Side-chain swaps in a nanobody against an HTH luxR-type domain-containing protein

The target, an HTH luxR-type domain-containing protein from Roseobacteraceae: METISLNTFTPSHSNFVPVMAPGITPPDDLKPSLTRRETEVLTWVACGKSNGCIADILGISYHTVDTHIRRIMLKFDVVSRTTAAVKAAQLGMLPAV

The starting nanobody, numbered sequentially along its chain: QVQLQESGGGLVQPGGSLRLSCAASGSISIIGIMGWYRQAPGKQRELVAAITRRGNTGYADSVKGRFTISRDNAKNTVYLQMNSLKPEDTAVYYCTALTLEDLRWYWGQGTQVTVSS

The predicted pose of the binder on its target:
């Protein structure tokens, strides 16, 4: 069985619209803890950079970027890297670029 | 190791409905995200819908309002309710799952959906 990331095919605009599950409404206690590297990766996602571009910018492998994005999506409980970036920006977690 | 088994595909008239199911089995694993991709002949695979363990969803623009994704965490099963089907929905639909433990995407073998009058 081959493993393919949901976000590796379209690093730019996502067709997904985030929807909060019913009964889950806490505003600020869902602020995930990101590592320094995860914050760097997600900042470049917010700037519209592809995973390949992020790998080049940070001097790490494409696989490492992809692994960070999978972990970020799980931490934010979202299905796309773009939604994670939007949530992080709304929560003030991303530095200015 | 996770194995994904899709079911519920078939032939349906335009405007009809189908419900796809996909059950995950294998070693004990926590599945963070489950979802569906589709691939029509001669086209690139496209993401259709995905759902997190807590029930947060996302949909492709082309299926919003017509398709609904849901999951049963106790059964490790994801469902795709497809309503108001159109000929352009014709594709092989693949189930996917992202596990927490190894951070790997797993894929089913696909189920054919054909919308034809």
């Amino acid at each position: 069985m081959e493993t393919i990331s949901l976000n590796t095919f379209t690093p730019s605009h996502s067709n997904f619209v985030p929807v909060m599950a019913p009964g889950i409404t806490p505003p600020d206690d869902l602020k995930p803890s990101l590592t320094r590297r995860e914050t760097e990766v997600l900042t470049w996602v917010a700037c519209g950079k592809s995973n390949g571009c992020i790998a080049d910018i940070l001097g790490i492998s494409y696989h490492t970027v992809d692994t960070h994005i999978r972990r970020i999506m799980l931490k934010f409980d979202v299905v796309s890297r773009t939604t994670a970036a939007v949530k992080a920006a709304q929560l003030g977690m991303l530095p200015a670029v | 190791q996770v194995q994904l088994q899709e079911s519920g595909g078939g032939l349906v008239q335009p405007g009809g409905s189908l419900r796809l199911s996909c059950a995950a089995s294998g070693s004990i694993s926590i599945i963070g995200i489950m979802g569906w991709y589709r691939q029509a002949p001669g086209k690139q695979r496209e993401l259709v819908a995905a759902i997190t363990r807590r029930g947060n969803t996302g949909y492709a623009d082309s299926v919003k309002g017509r398709f609904t994704i849901s999951r049963d965490n106790a059964k490790n099963t994801v469902y795709l309710q497809m309503n108001s089907l159109k000929p352009e929905d014709t594709a092989v639909y693949y189930c996917t799952a992202l596990t927490l433990e190894d951070l790997r995407w797993y894929w089913g073998q696909g189920t054919q959906v054909t919308v034809s009058s």

Every structure and every change in binding described here was predicted, and none was measured.

Trial 1. The first swap was I33→F, in the binder's CDR1, where isoleucine lay against the target's M73, L74 and V79. The calculation strongly disfavored it, and the parent sequence was kept. No reliable pose emerged, so the new contacts are unknown. Perhaps a rigid ring could not fit the hydrophobic space that isoleucine had filled.

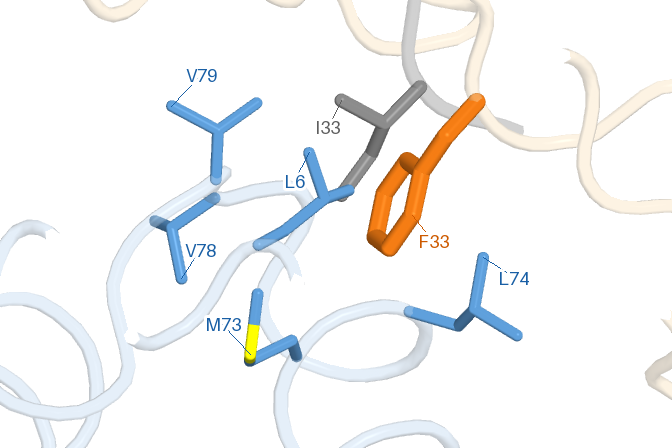
The swap I33→F near target residues M73, L74 and V79, with the old side chain gray, the new one orange and the target's residues blue. Here and below, any dashes link polar atoms that lie close in one sampled model; the text counts only contacts that most of the models share.

Trial 2. In CDR2, G58→N replaced a glycine that only grazed the target's V79. This was disfavored by the calculation and dropped. The asparagine rested on V79 and the pose shifted, but no hydrogen bond appeared. A short polar side chain may have given up water there without finding a partner.

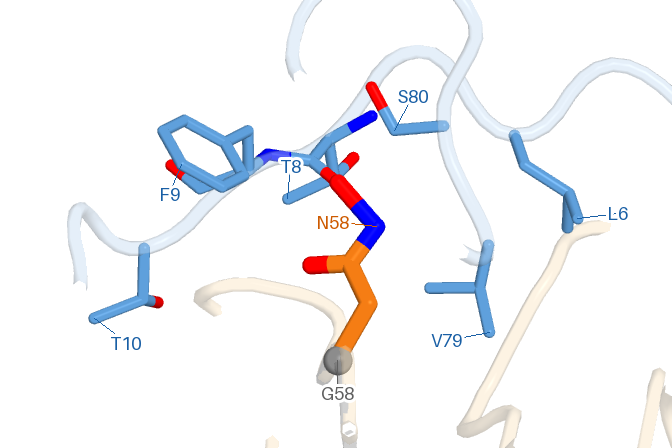
G58→N near target residues F9, V79 and S80, with the old binder laid onto the new pose.

Trial 3. Three swaps came together: G55→R and G58→D in CDR2, and L103→Y in CDR3. G55 had no lasting target contact, G58 brushed V79, and L103 hydrogen-bonded through its backbone to the target's R70. The calculation disfavored the set, leaving the parent unchanged. In a shifted pose, R55 found no partner, D58 lay on V79, and Y103 kept the backbone bond while adding contact with the target's R71 and L74. The aspartate may have shared the asparagine's difficulty, but no single swap can be blamed.

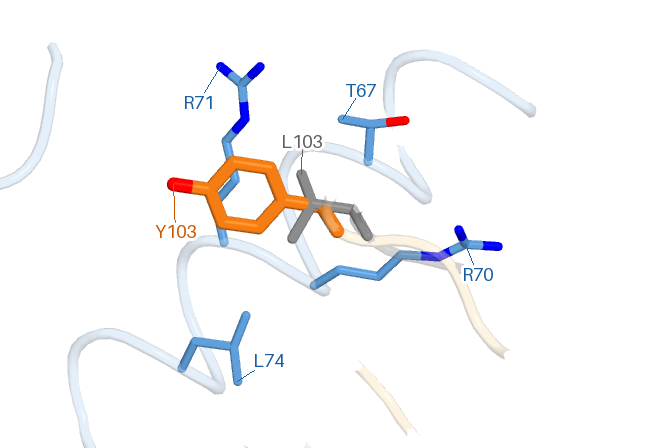
L103→Y with target residues T67, R70, R71 and L74.

Trial 4. Next came R54→M and Y59→F in CDR2, with Y106→I in CDR3. R54 leaned on the target's D77, while neither tyrosine held a steady contact. The combination was disfavored and set aside. The pose moved, M54 still lay against D77, and the other two remained out of steady contact. Losing a positive charge near the aspartate might have mattered, though the contacts do not explain the result.

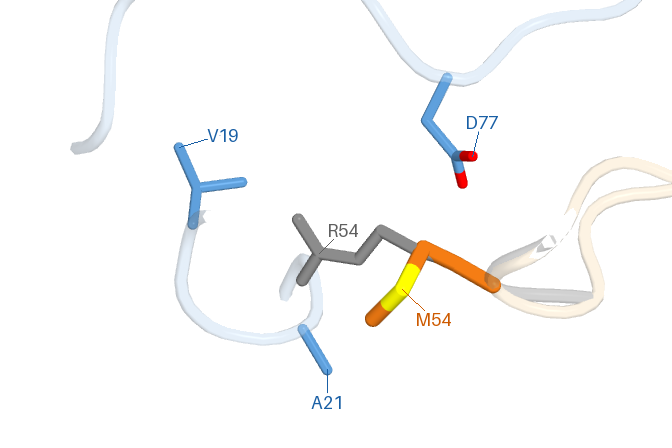
R54→M near target residues V19, A21 and D77, with the old binder laid onto the new pose.

Trial 5. L98→M changed a CDR3 leucine that sat against R70 and L74 on a target helix. The calculation disfavored it, so leucine stayed. Methionine touched the same two residues in a shifted pose. The branched, less flexible leucine may simply have fitted that surface better.

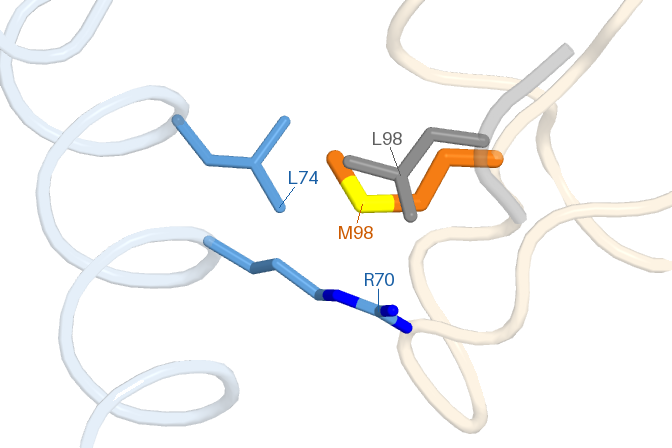
L98→M with target residues R70 and L74.

Trial 6. Nearby in CDR3, L100→E replaced another leucine resting on the target's L74. This swap was favored by the calculation and entered the parent sequence. The pose adjusted, and glutamate still touched L74, with no new hydrogen bond. Its negative charge may have suited a helix carrying the target's R70 and R71, but no salt bridge was seen, and the contacts leave the gain unexplained.

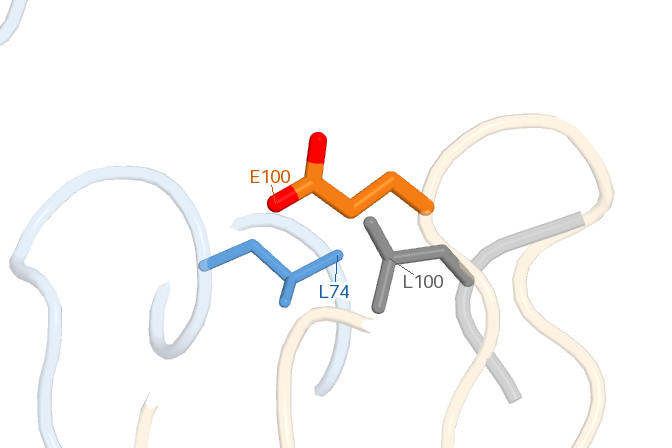
L100→E beside target residue L74.

Trial 7. A50→V enlarged a CDR2 residue that lay against the target's V79. It was heavily disfavored, and alanine was retained. Valine still met V79, and the binder's R54 gained a backbone hydrogen bond to the target's D77, but in the shifted pose the binder's I33 lost its contact with V79. The two extra methyl groups probably crowded a snug site.

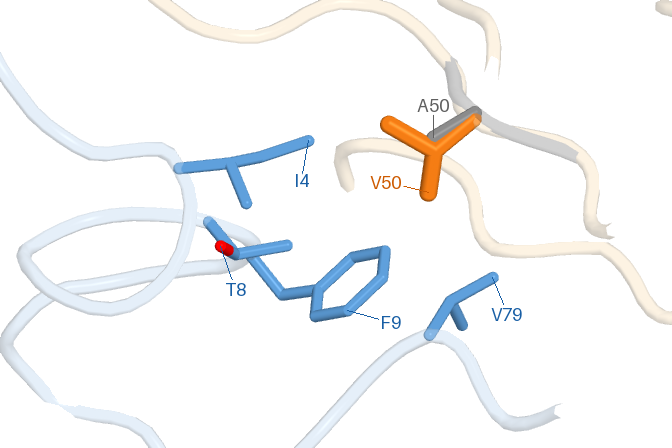
A50→V among target residues I4, T8, F9 and V79, with the old binder laid onto the new pose.

Trial 8. T52→S and T57→A in CDR2 were combined with E101→Q in CDR3. T52 hydrogen-bonded to the target's D77 and lay against D77 and V78; T57 skimmed V79; E101 had no steady partner. The calculation favored the trio, and all three were carried forward.

As the pose shifted, S52 kept the threonine's contacts and added a hydrogen bond to the backbone of D77. The binder's R53 and R54 also bonded to D77 through their own backbones. A57 made a backbone-to-backbone bond with the target's V19, while Q101 remained uninvolved. Removing threonine's methyl group may have let the loop settle around D77, although the credit belongs to the set.

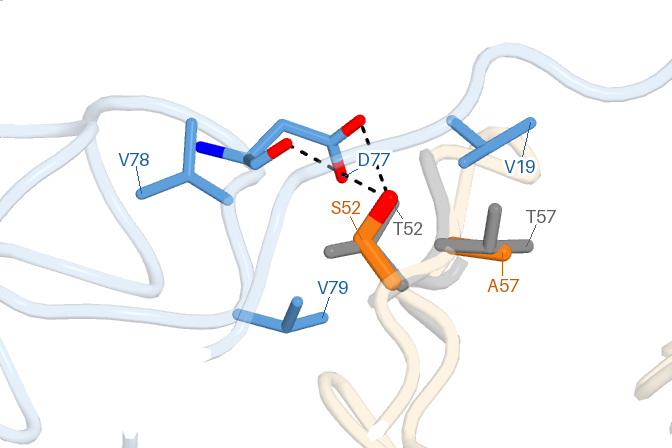
T52→S and T57→A with target residues V19, D77, V78 and V79, the old binder laid onto the new pose.

Trial 9. R104→F altered a CDR3 arginine that had only slight contact with the target's R70. The calculation disfavored the swap, and it was discarded. Phenylalanine likewise hardly reached R70, though the pose moved and the binder's L103 came to rest on that residue. The contacts offer no clear cause; a hydrophobic ring with little to cover may have been a liability.

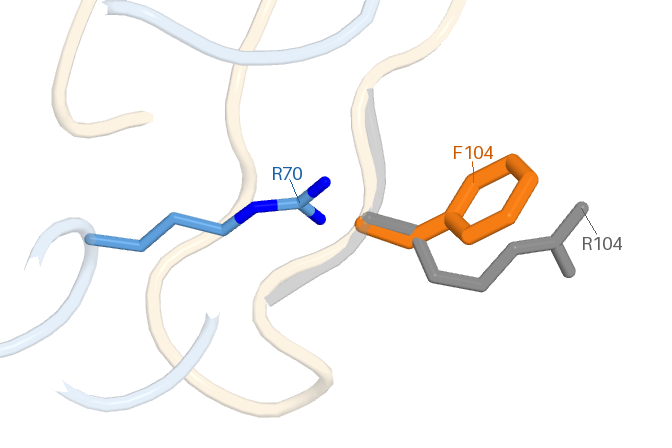
R104→F near target residue R70, with the old binder laid onto the new pose.

Trial 10. With S52→V, the residue changed was the serine that hydrogen-bonded to the target's D77, backbone included, and touched V78. This was strongly disfavored, and serine remained. Valine lay against D77, V78 and V79 in a shifted pose but made neither hydrogen bond. The binder's R53 and R54 lost their bonds to D77, and N56 lost its bond to that residue's backbone. A small hydroxyl side chain therefore seemed to support the surrounding network.

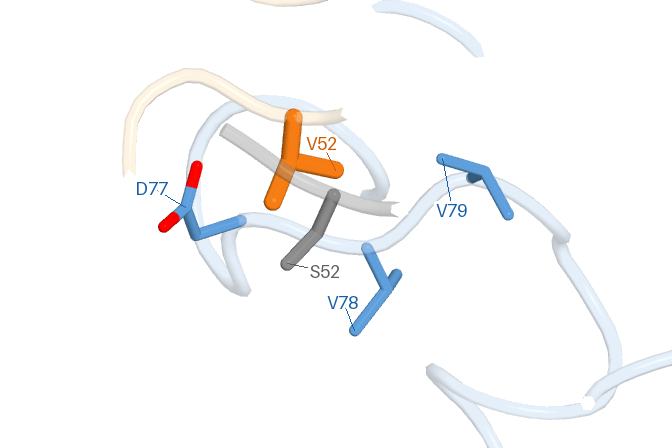
S52→V with target residues D77, V78 and V79.

Trial 11. G58→E replaced the CDR2 glycine, which by now lightly touched the target's F16 through V19 as well as V79. The calculation favored it, and it joined the parent sequence. With a shift in pose, glutamate lay along V79 and hydrogen-bonded to the target's S80 and T83. It is one carbon longer than asparagine or aspartate, which plausibly let it reach partners they had missed, though those were tried in an earlier parent.

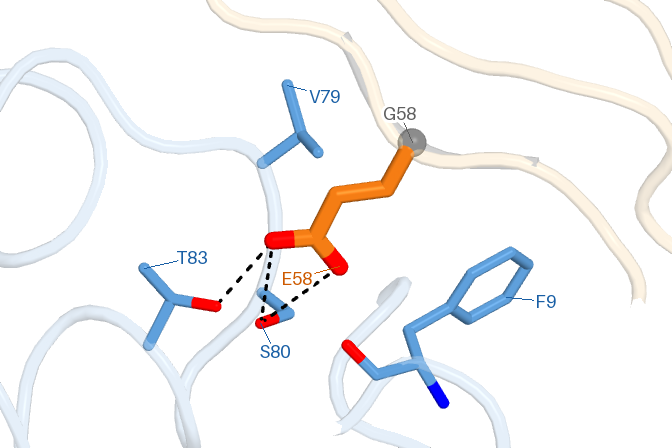
G58→E with target residues F9, V79, S80 and T83, the old binder laid onto the new pose.

Trial 12. I51→F and S52→N in CDR2 were tried with L103→V in CDR3. I51 grazed the target's V79, S52 made its two bonds to D77, and L103 bonded to R70 through its backbone and leaned on R71. The set was sharply disfavored, so the parent stood.

The nanobody took up a different pose. F51 still only grazed V79, and V103 kept its backbone bond while touching R70, R71 and L74. N52 held the bond to the backbone of D77 but lost the other, along with the V78 contact. That fits a need for a small hydroxyl at position 52, but the other swaps may have contributed.

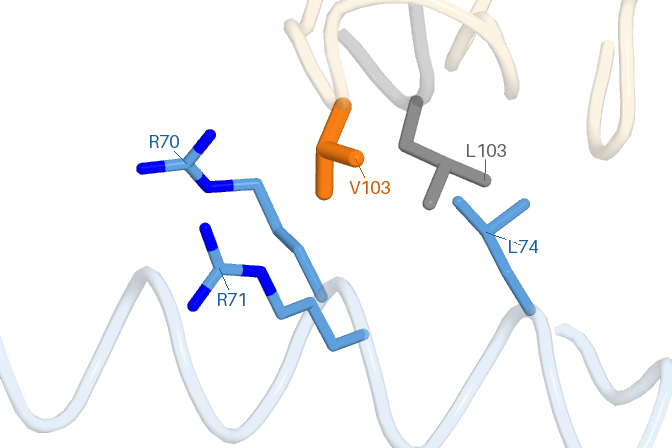
L103→V with target residues R70, R71 and L74, the old binder laid onto the new pose.

Trial 13. R104→H returned to the arginine at the fringe of the target's R70. The calculation was essentially indifferent, and arginine was kept. Histidine had similarly faint contact. The pose shifted, with the binder's L103 gaining contact with R70 and its W105 losing the target's I4. This lightly engaged position may accept a polar ring more readily than a purely hydrophobic one.

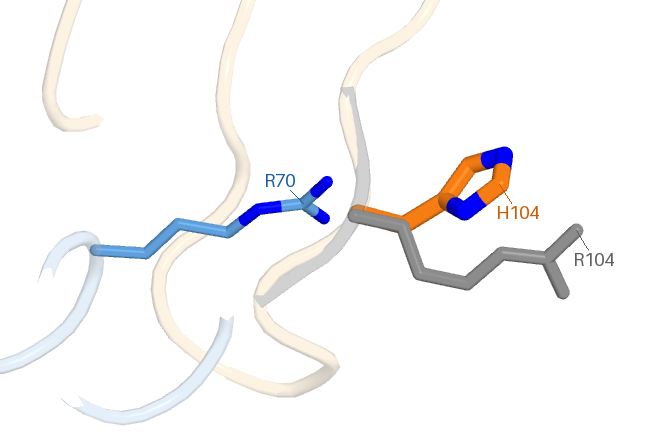
R104→H near target residue R70, with the old binder laid onto the new pose.

Trial 14. Y59→W exchanged a CDR2 tyrosine that had no steady hold on the target. It was neither favored nor disfavored, and the parent was unchanged. Tryptophan found no lasting contact either, although the binder's W105 lost touch with the target's I4. The position probably lay too far outside the interface for a larger ring to help.

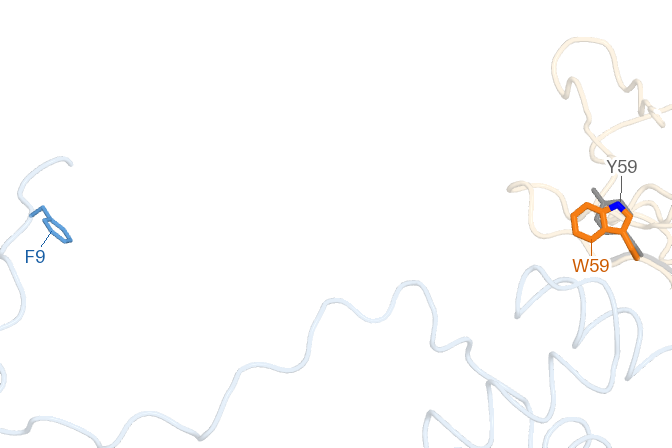
Y59→W with target residue F9.

Trial 15. R54→Y replaced the arginine that rested on the target's D77 and bonded to it through its backbone. The calculation found little difference, so arginine stayed. Tyrosine preserved both interactions despite a shift in pose. A backbone bond can survive a change of side chain, and the positive charge appeared dispensable here, which weakens the charge explanation for trial 4.

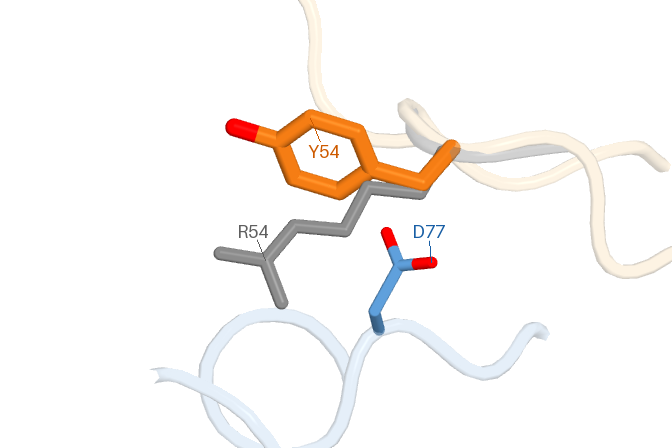
R54→Y beside target residue D77.

Trial 16. A50→S and R53→K in CDR2 accompanied L98→S in CDR3. A50 sat against the target's I4 and V79, R53 made a backbone bond to D77, and L98 covered R70 and L74. The calculation disfavored this set by a wide margin, and none of it was kept.

K53 preserved the backbone bond, but in the shifted pose S50 touched only V79, S98 had no steady contact, and the binder's W105 lost I4. Putting serines at two hydrophobic contact sites was the likely cost, though their shares cannot be separated.

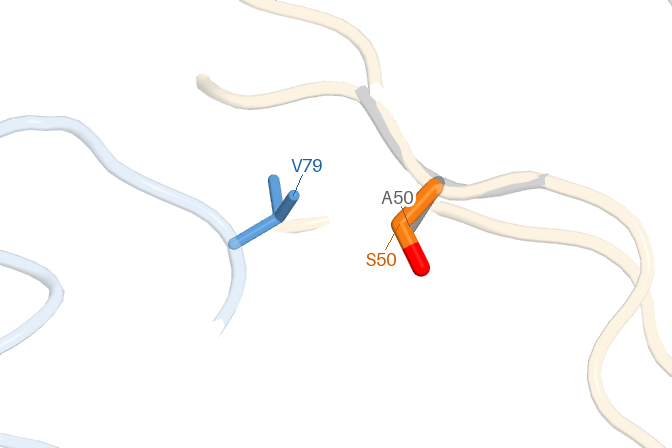
A50→S near target residue V79, with the old binder laid onto the new pose.

Trial 17. G32→F placed a ring in CDR1, where glycine had just brushed the target's L74. The swap was strongly disfavored and left out. Phenylalanine met the target's M73, L74 and D77, and the binder's L103 gained contact with R70. However, as the pose moved, the binder's I33 lost M73, S52 lost V78, and R53 lost its bond to D77. The ring apparently made its contacts by displacing better ones.

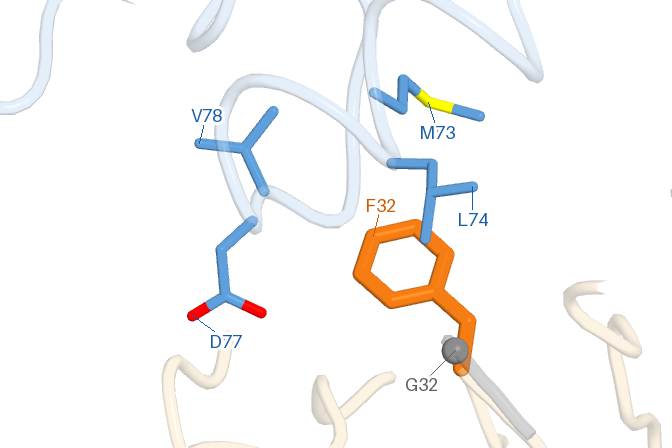
G32→F with target residues M73, L74, D77 and V78.

The best design was the parent sequence established in trial 11, carrying T52→S, T57→A, G58→E, L100→E and E101→Q. The calculation strongly favored it over the start, and its interface was predicted with confidence.

Its sequence: QVQLQESGGGLVQPGGSLRLSCAASGSISIIGIMGWYRQAPGKQRELVAAISRRGNAEYADSVKGRFTISRDNAKNTVYLQMNSLKPEDTAVYYCTALTEQDLRWYWGQGTQVTVSS

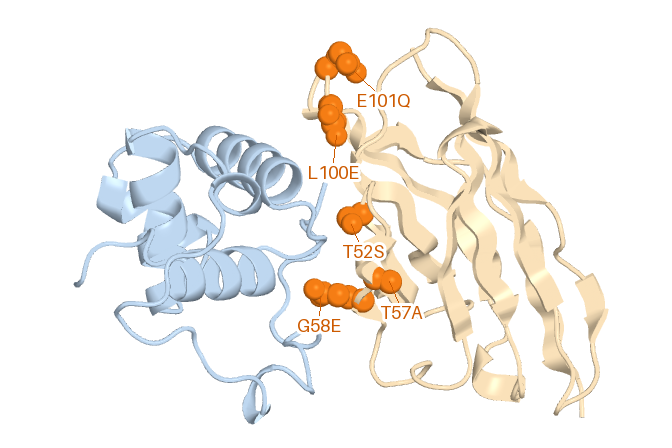
The whole final complex, with the target pale blue, the binder pale orange and the side chains that differ from the start as orange spheres.

What, then, did the predictions favor against this target? At the target's D77, they favored a network of hydrogen bonds from the binder's S52 and N56 and the backbones of R53 and R54. Position 52 did best with a small hydroxyl side chain, while position 54 accepted tyrosine as well as arginine. At position 58, glutamate was preferred, apparently being long enough to pass the target's V79 and bond to S80 and T83.

Around the target's M73, L74 and V79, the predictions favored closely fitted aliphatic side chains: isoleucine at binder position 33, alanine at 50 and leucine at 98. CDR3 also engaged the helix through the backbone of L103, bonded to the target's R70, and through position 100, where glutamate was preferred to leucine. The binder's W105 lay on R70 and joined L47 and A50 in covering the target's I4.

The changes to avoid, by these predictions, were rings at binder positions 32 and 33, extra bulk at 50, loss of the hydroxyl at 52, short polar side chains at 58 and replacement of the leucine at 98. Aromatic swaps at the margins, at 59 and 104, brought no predicted gain.